# Editing a minibinder against a Gemmata SMI1/KNR4 family protein

The target is an SMI1/KNR4 family protein from Gemmata, possibly a single domain of it. Its site is mostly helical, mixing aromatic, aliphatic and charged side chains beside a short loop. All structures and binding outcomes here are computed predictions, not assay results.

Target: MKTPITETQWLTAGSWFPVCEAVQRRQNARKMRLFGCACCRRLGNLLTDERSFVAIEVAEQFADGAAKRAALIAAQVAARAAVNELGQTESKWEPDGWAANAVEMVVHGTAKIYFQLTATRAAEAIGQSRVRTNAAERAIQLSLLRDIFGNPFRPVAFSPSWRTSPVGAIASRMYESRDFGAMPILADALQDAGCDSTDILDHCRGEGSHARGCWVVDLVLGKA

Starting binder: MSEADKNLVRVVLSVLTPDMDAYLGIDHDNPPPFDVSPEAEKKVEALFRIFHENPDPEKMREVV

A model of the two together, with the target as the first chain:
């Protein structure tokens, strides 16, 4: 008989499955897709086809409600064509093929299934390219998953009074640019605005990676 | 299960058992649906469970 993951296991688990199982129970399709997009954006120059770049952008737009199902379907068809045109041999997939396939998966309509497939294929592409091991990439992906989903065992209250003009501007700029280097600056701005949440401030100042869907940035921007 | 649901389960198997032949056999004219039947969801969950707990490609193929 399986016991649900505990908060301690969520915070400290080195294995993918307990964390992914907890994520699936929360059923947040937007965050699942943004996680997949974050994984795909780590592929770097393994992606060379414009259709792959467009697919990631469309997936992000769809997650945020700025693109519709028809745009997602069109991006999926184009992303699949990019995979097919790379030509796979019977004996070997090349890293760019694995990377293009991950992107094809991120534009699928069933985010709760495909977020794991996206991450798996992206880590395989990185491992095959020898940029870093599959296991090392999976560890980074786990950090991104926690960045996006936060701690589901500890709801964090966000006061609207903390959403000052500087706080909003910093968060918006990071979200738009996908450059989260200013997360410690966001922490300072939140603290100046009266935020006393150690959960929020420590997250912003910590060593972890951040992406679109980051739970603190989402709270600031009113995204859910 | 519909043909789209069967295709989805094949996609999942191909990714989890790094068998690109199964991926290449995917029916691109019948893309996986936005809405997945409960039967297909159970199969997908079983595949993920086996993959993460103790990967066994033969056991995973039996789910399909």
């Amino acid at each position: 008989m399986k016991t649900p993951i505990t908060e301690t296991q969520w915070l400290t688990a080195g294995s993918w499955f307990p964390v992914c199982e907890a994520v699936q129970r929360r059923q947040n399709a937007r965050k699942m897709r943004l996680f997949g997009c974050a994984c795909c954006r780590r592929l770097g120059n393994l992606l060379t086809d414009e259709r792959s770049f467009v697919a990631i952008e469309v997936a992000e737009q769809f997650a945020d409600g700025a693109a519709k199902r028809a745009a997602l379907i069109a991006a999926q068809v184009a992303a699949r064509a990019a995979v097919n045109e790379l030509g796979q041999t019977e004996s070997k997939w090349e890293p760019d093929g694995w990377a293009a396939n991950a992107v094809e998966m991120v534009v699928h309509g069933t985010a709760k299934i495909y977020f794991q497939l996206t991450a798996t294929r992206a880590a395989e592409a990185i491992g095959q390219s020898r940029v870093r091991t599959n296991a090392a990439e999976r560890a980074i992906q786990l950090s991104l998953l926690r960045d996006i989903f936060g701690n589901p065992f500890r709801p964090v209250a966000f006061s609207p009074s903390w959403r000052t003009s500087p706080v909003g501007a910093i968060a918006s700029r990071m979200y738009e640019s996908r450059d989260f280097g200013a997360m410690p600056i966001l922490a300072d701005a939140l603290q100046d605005a009266g935020c006393d949440s150690t959960d929020i401030l420590d997250h912003c100042r910590g060593e972890g990676s951040h992406a679109r869907g980051c739970w603190v940035v989402d709270l600031v921007l009113g995204k859910a | 299960m519909s043909e789209a649901d069967k295709n989805l389960v094949r996609v999942v198997l191909s990714v989890l058992t790094p068998d690109m032949d199964a991926y290449l056999g995917i029916d691109h004219d019948n893309p996986p649906p936005f809405d997945v039947s409960p039967e297909a969801e159970k199969k997908v969950e079983a595949l993920f469970r086996i993959f993460h707990e103790n990967p066994d490609p033969e056991k995973m193929r039996e789910v399909v």

Each variant edits the 64-residue binder and is compared with the reference, the best design so far.

## His28→Asp, Phe34→Gln, Phe48→Thr

His28 hydrogen-bonds to target Arg80, Phe34 lies against target Arg69, Leu72 and Ile73, and Phe48 covers target Ile113, Gln116 and Leu117. The variant is predicted to bind far worse. No reliable pose emerges, possibly because so much ring packing disappears at once.

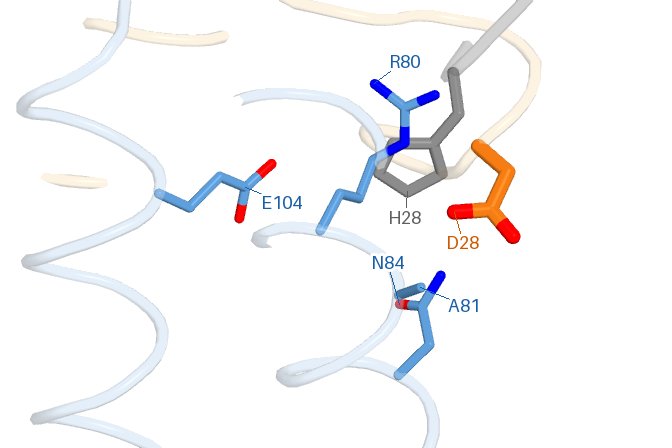
His28→Asp overlaid on the reference pose near target Arg80, with the old side chain gray, the new orange and target residues blue. Throughout, dashed lines are the polar contacts of just the one model drawn; some don't hold up in repeat predictions, and the text doesn't count them.

## Leu8→Met, Phe48→Ala, Arg49→Met

Leu8 meets target Ile113 and Tyr114, Phe48 shares Ile113, and Arg49 grazes target Phe17. Predicted affinity decreases sharply. The binder's placement becomes uncertain; shrinking Phe48 again plausibly leaves a hydrophobic gap.

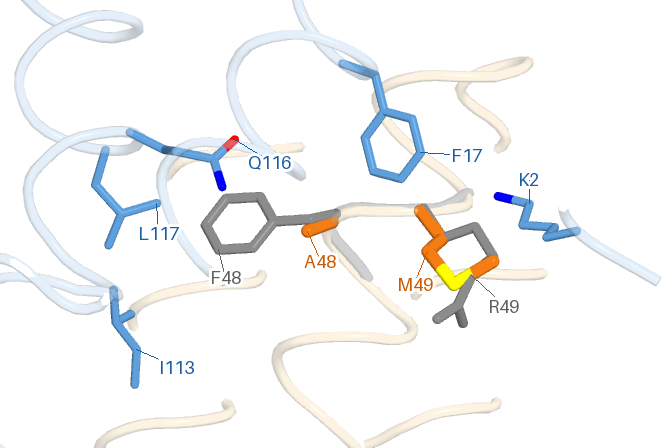
Phe48→Ala and Arg49→Met overlaid on the reference pose near target Phe17, Ile113 and Leu117.

## Tyr23→Glu, Glu41→Gln, Arg49→Asn

Tyr23 rests on target Trp93 and Asn101 and hydrogen-bonds to target Glu104. Glu41 forms a salt bridge with target Lys112, while Arg49 skims Phe17. This variant comes out far behind in the prediction. Its pose is unresolved, but Glu23 could repel Glu104, and Gln41 cannot form the salt bridge.

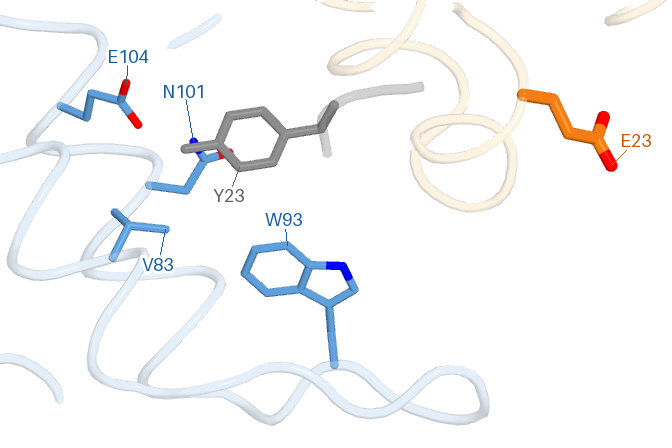
Tyr23→Glu overlaid on the reference pose near target Trp93, Asn101 and Glu104.

## Leu16→Tyr, Pro33→Gly

Leu16 brushes target Leu117, and Pro33's backbone hydrogen-bonds to target Thr110. The pair is predicted to impair binding. Tyr16 packs against Leu117, but binder Phe48 loses that contact, and Gly33 loses the hydrogen bond. Glycine may leave the loop too flexible.

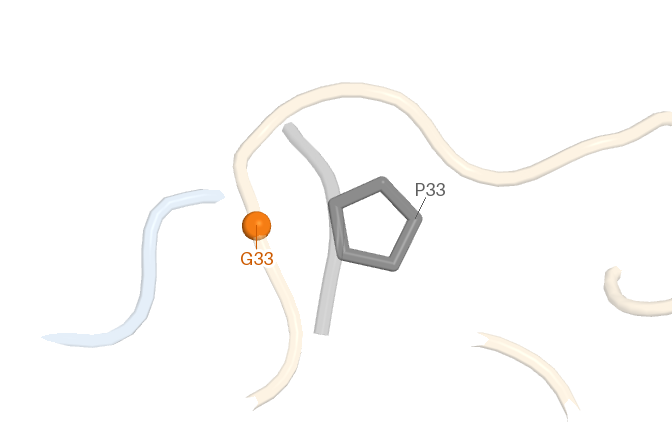
Pro33→Gly, with no target residue close enough to draw.

## Pro33→Asp, Glu53→Asp

Pro33 makes its backbone bond to target Thr110, and Glu53 pairs with target Lys2. Predicted affinity increases, making this the reference. Asp33 keeps the backbone bond, while Asp53 loses the salt bridge. Binder Asp21 and Phe48 gain packing on target Trp93 and Phe17, respectively, but other contacts vanish, leaving the gain unexplained.

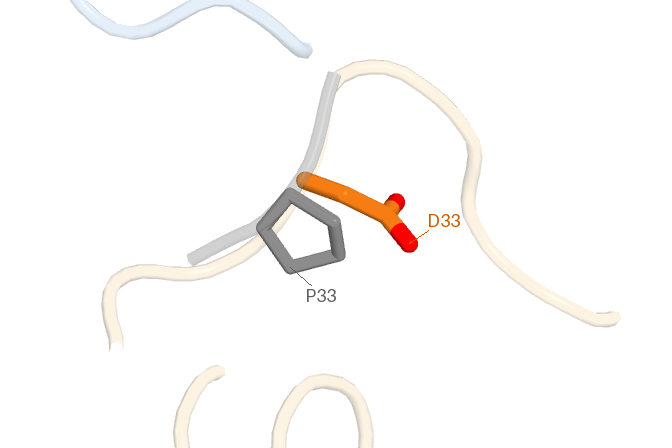
Pro33→Asp, with no target residue within drawing range.

## Met20→Phe, Pro31→Asn, Phe51→Ser

Met20 nestles among target Lys92, Trp93, Trp98 and Asn101. Pro31 grazes target Gln76, and Phe51 covers target Thr120. The variant is predicted to bind much worse. No dependable pose forms; a rigid ring may fit poorly where methionine bends, and serine offers little packing.

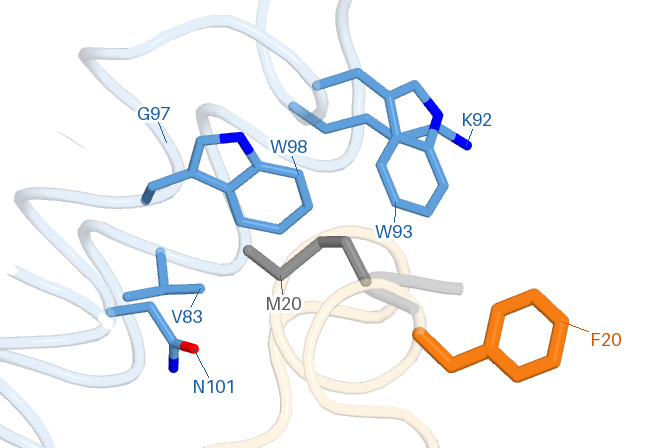
Met20→Phe overlaid on the reference pose near target Lys92, Trp93 and Trp98.

## Phe34→Asp, His52→Tyr, Asp53→Glu

Phe34 contacts target Arg69, Leu72 and Gly109, His52 lies on target Trp16 and Phe17, and Asp53 has no steady partner. The variant comes out ahead in the prediction and becomes the reference. Tyr52 keeps the aromatic packing and hydrogen-bonds to target Gln116 and Arg138, which may explain the gain. Asp34 and Glu53 make little or no contact, so Phe34's ring appears dispensable.

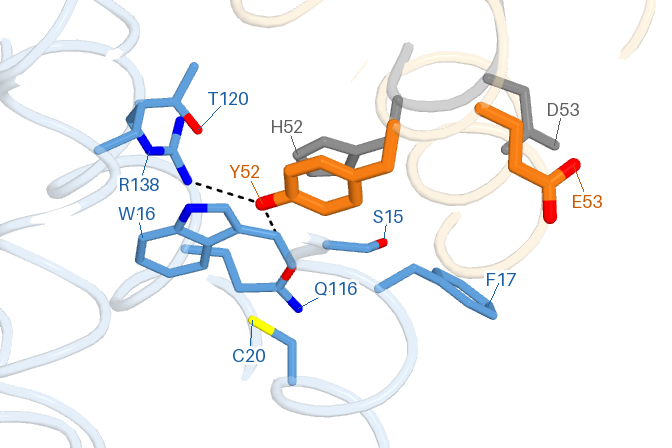
His52→Tyr and Asp53→Glu near target Trp16, Phe17, Gln116 and Arg138.

## Tyr23→Phe, Glu45→Gln

Tyr23 hydrogen-bonds to target Asn101 and Glu104. Glu45 touches target Phe17 and the like-charged Glu21. Predicted affinity falls steeply. The pose is uncertain, but since glutamine should ease the repulsion, the missing tyrosine hydroxyl is the likelier cause.

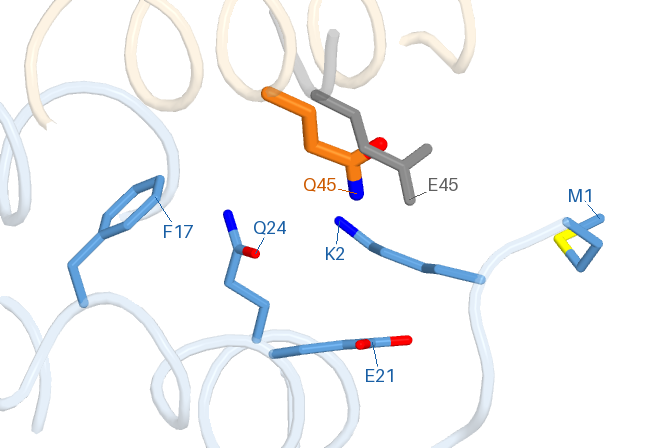
Glu45→Gln near target Phe17 and Glu21.

## Ile26→Val, Asp35→Glu, Glu45→Arg

Ile26 and Asp35 have no steady partners, while Glu45 still sits beside target Phe17 and Glu21. These edits are predicted to improve binding and are carried forward. Val26 and Glu35 remain unengaged. Arg45 keeps both contacts and probably suits the acidic neighbor better, though no salt bridge appears. Binder Pro31 also gains a backbone bond to target Thr110.

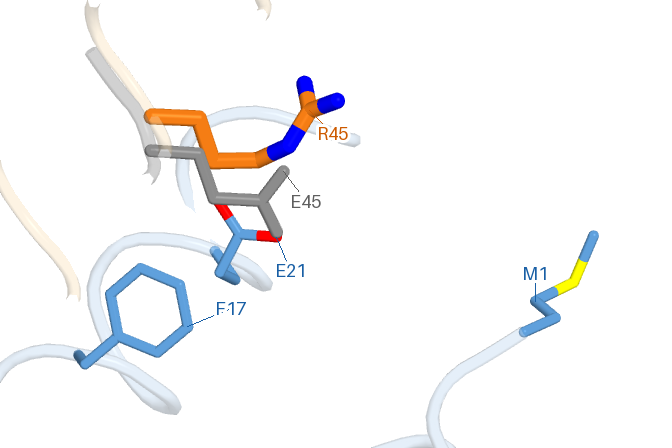
Glu45→Arg near target Phe17 and Glu21.

## Met20→Tyr, Leu24→Tyr

Met20 occupies its niche by target Trp93 and Trp98, and Leu24 lightly touches target Val83, Asn84, Gly87 and Lys92. The variant is predicted to bind far worse. Tyr20 retains only Trp93. Tyr24 hydrogen-bonds to target Asn101 and Glu104, but binder Tyr23 loses its Glu104 bond, suggesting that the rings compete.

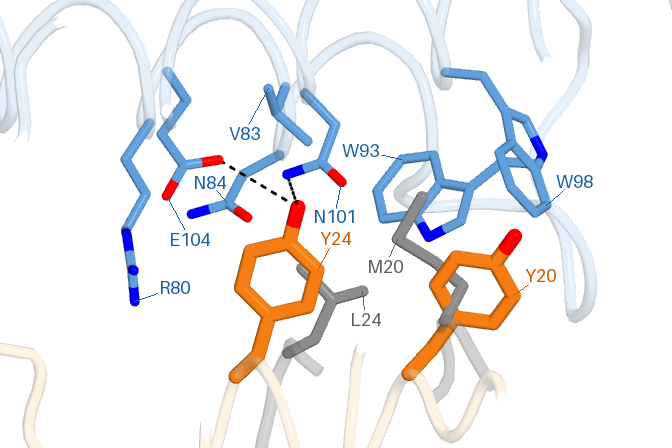
Met20→Tyr and Leu24→Tyr near target Trp93, Asn101 and Glu104.

## Val12→Ala, Asp29→Asn, Tyr52→Phe

Val12 contacts target Leu117, Asp29's backbone bonds to target His108, and Tyr52 rests on target Trp16 and Phe17 while bonding to Gln116. Predicted affinity decreases greatly. The complex cannot be modelled with confidence; reduced packing at position 12 and the lost hydroxyl at 52 are both plausible causes.

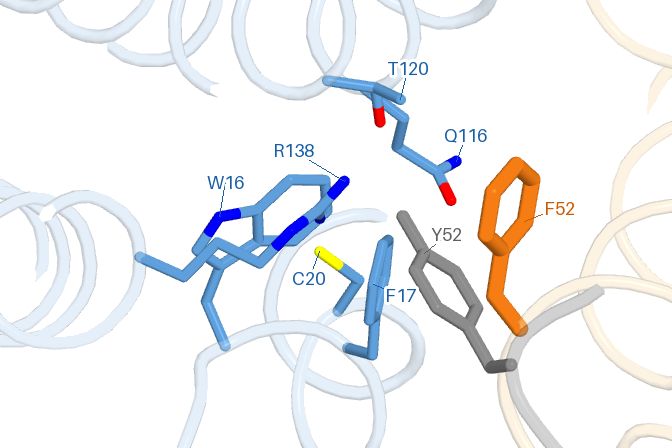
Tyr52→Phe near target Trp16, Phe17 and Gln116.

## Met20→Tyr, Tyr52→His

Met20 touches target Trp93 and Trp98, and Tyr52 spans target Trp16, Phe17 and Gln116. The variant lands far behind in the prediction. Tyr20 loses both tryptophans, and His52 gives up Trp16 and Gln116 despite bonding to target Arg138. Both ends of the interface seem to fit less well.

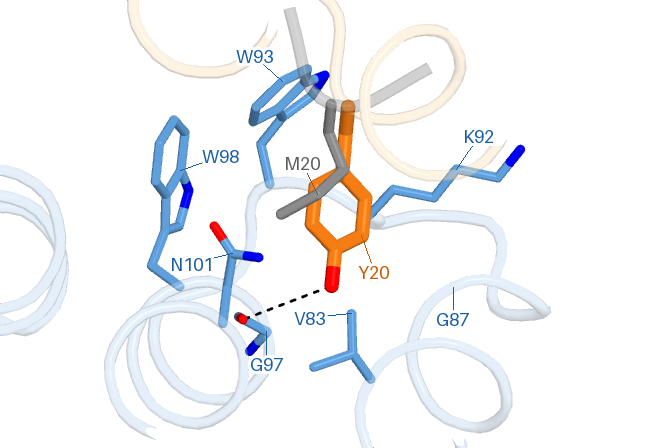
Met20→Tyr near target Lys92, Trp93, Trp98 and Asn101.

## Asp21→Glu, Asp33→Ser, Glu41→Gln

Asp21 and Glu41 form salt bridges with target Lys92 and Lys112, respectively. Asp33 now hydrogen-bonds to the backbone of target Ala111 and Lys112. The edits are predicted to impair binding severely. No convincing pose remains, perhaps because two acids near Lys112 are removed together.

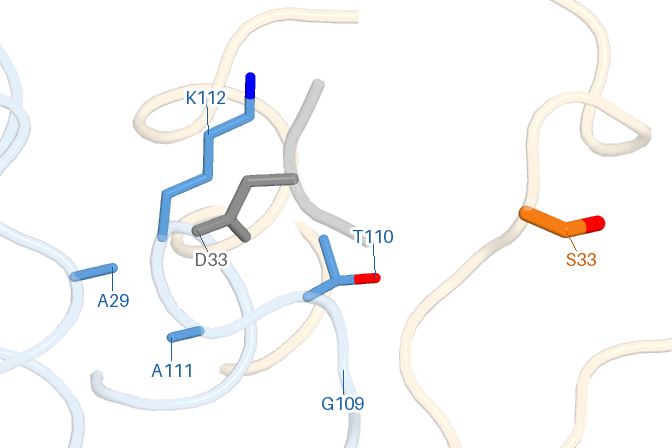
Asp33→Ser overlaid on the reference pose near target Thr110, Ala111 and Lys112.

## Asp33→Gln, Glu53→Leu

Asp33 holds the backbone of target Ala111 and Lys112, while Glu53 brushes target Lys2 and Phe17. This variant is predicted to bind worse. Gln33 makes only a backbone bond to target Thr110, and Leu53 finds no steady partner. A short carboxylate probably accepts the target's backbone hydrogen bonds better than a longer, neutral amide.

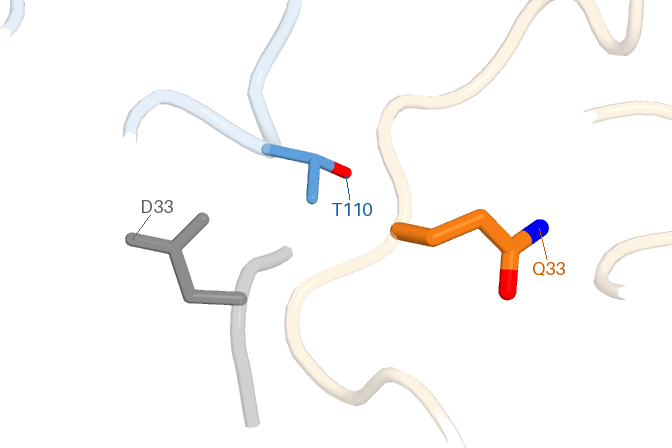
Asp33→Gln near target Thr110, with the reference binder overlaid on the new pose.

## Val15→Trp, Arg45→Tyr

Val15 packs against target Met105 and Leu117, and Arg45 against target Phe17 and Glu21. Predicted affinity drops sharply. Trp15 adds target Asn101, and Tyr45 hydrogen-bonds to target Gln116. However, binder Met20 loses Asn101 and Lys92, and Asp21 loses its salt bridge, so the added bulk may displace the second helix.

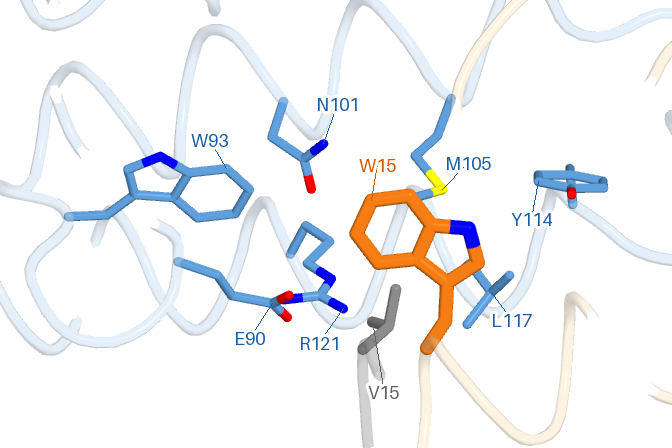
Val15→Trp near target Asn101, Met105, Leu117 and Arg121.

## What this target wants from a binder

The best design carries Ile26→Val, Pro33→Asp, Phe34→Asp, Asp35→Glu, Glu45→Arg and His52→Tyr. It is predicted to bind far better than the start, with a confidently modelled interface.

Final binder: MSEADKNLVRVVLSVLTPDMDAYLGVDHDNPPDDEVSPEAEKKVRALFRIFYENPDPEKMREVV

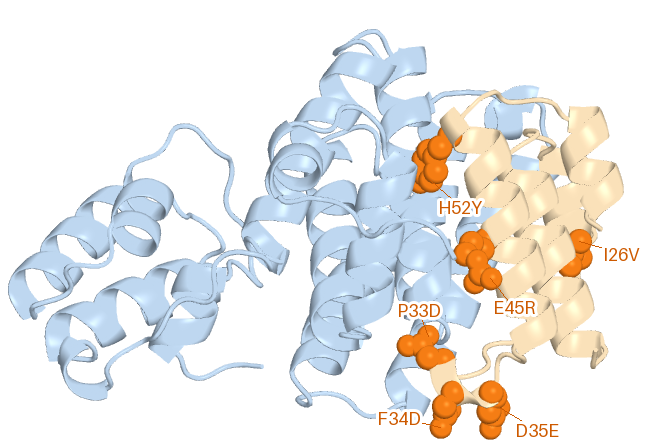
The final complex, with the target pale blue, the binder pale orange and changed side chains as orange spheres.

Because edits came in groups, individual preferences are inferences. The predictions favor hydrophobic binder residues Leu8, Val12, Val15, Val44 and Phe48 over target Met105, Ile113, Tyr114 and Leu117, and flexible Met20 between target Trp93 and Trp98. They favor tyrosines at 23 and 52, combining packing with hydrogen bonds to target Glu104 and Gln116, respectively.

Among charged binder residues, the predictions favor Asp21 beside target Lys92, Asp33 and Glu41 beside target Lys112, and Arg45 beside target Glu21. They disfavor rings at 20, crowding at 15 or 24, shrinking Phe48, removing either tyrosine hydroxyl and neutralizing the acids near Lys112, even when a variant gains contacts elsewhere.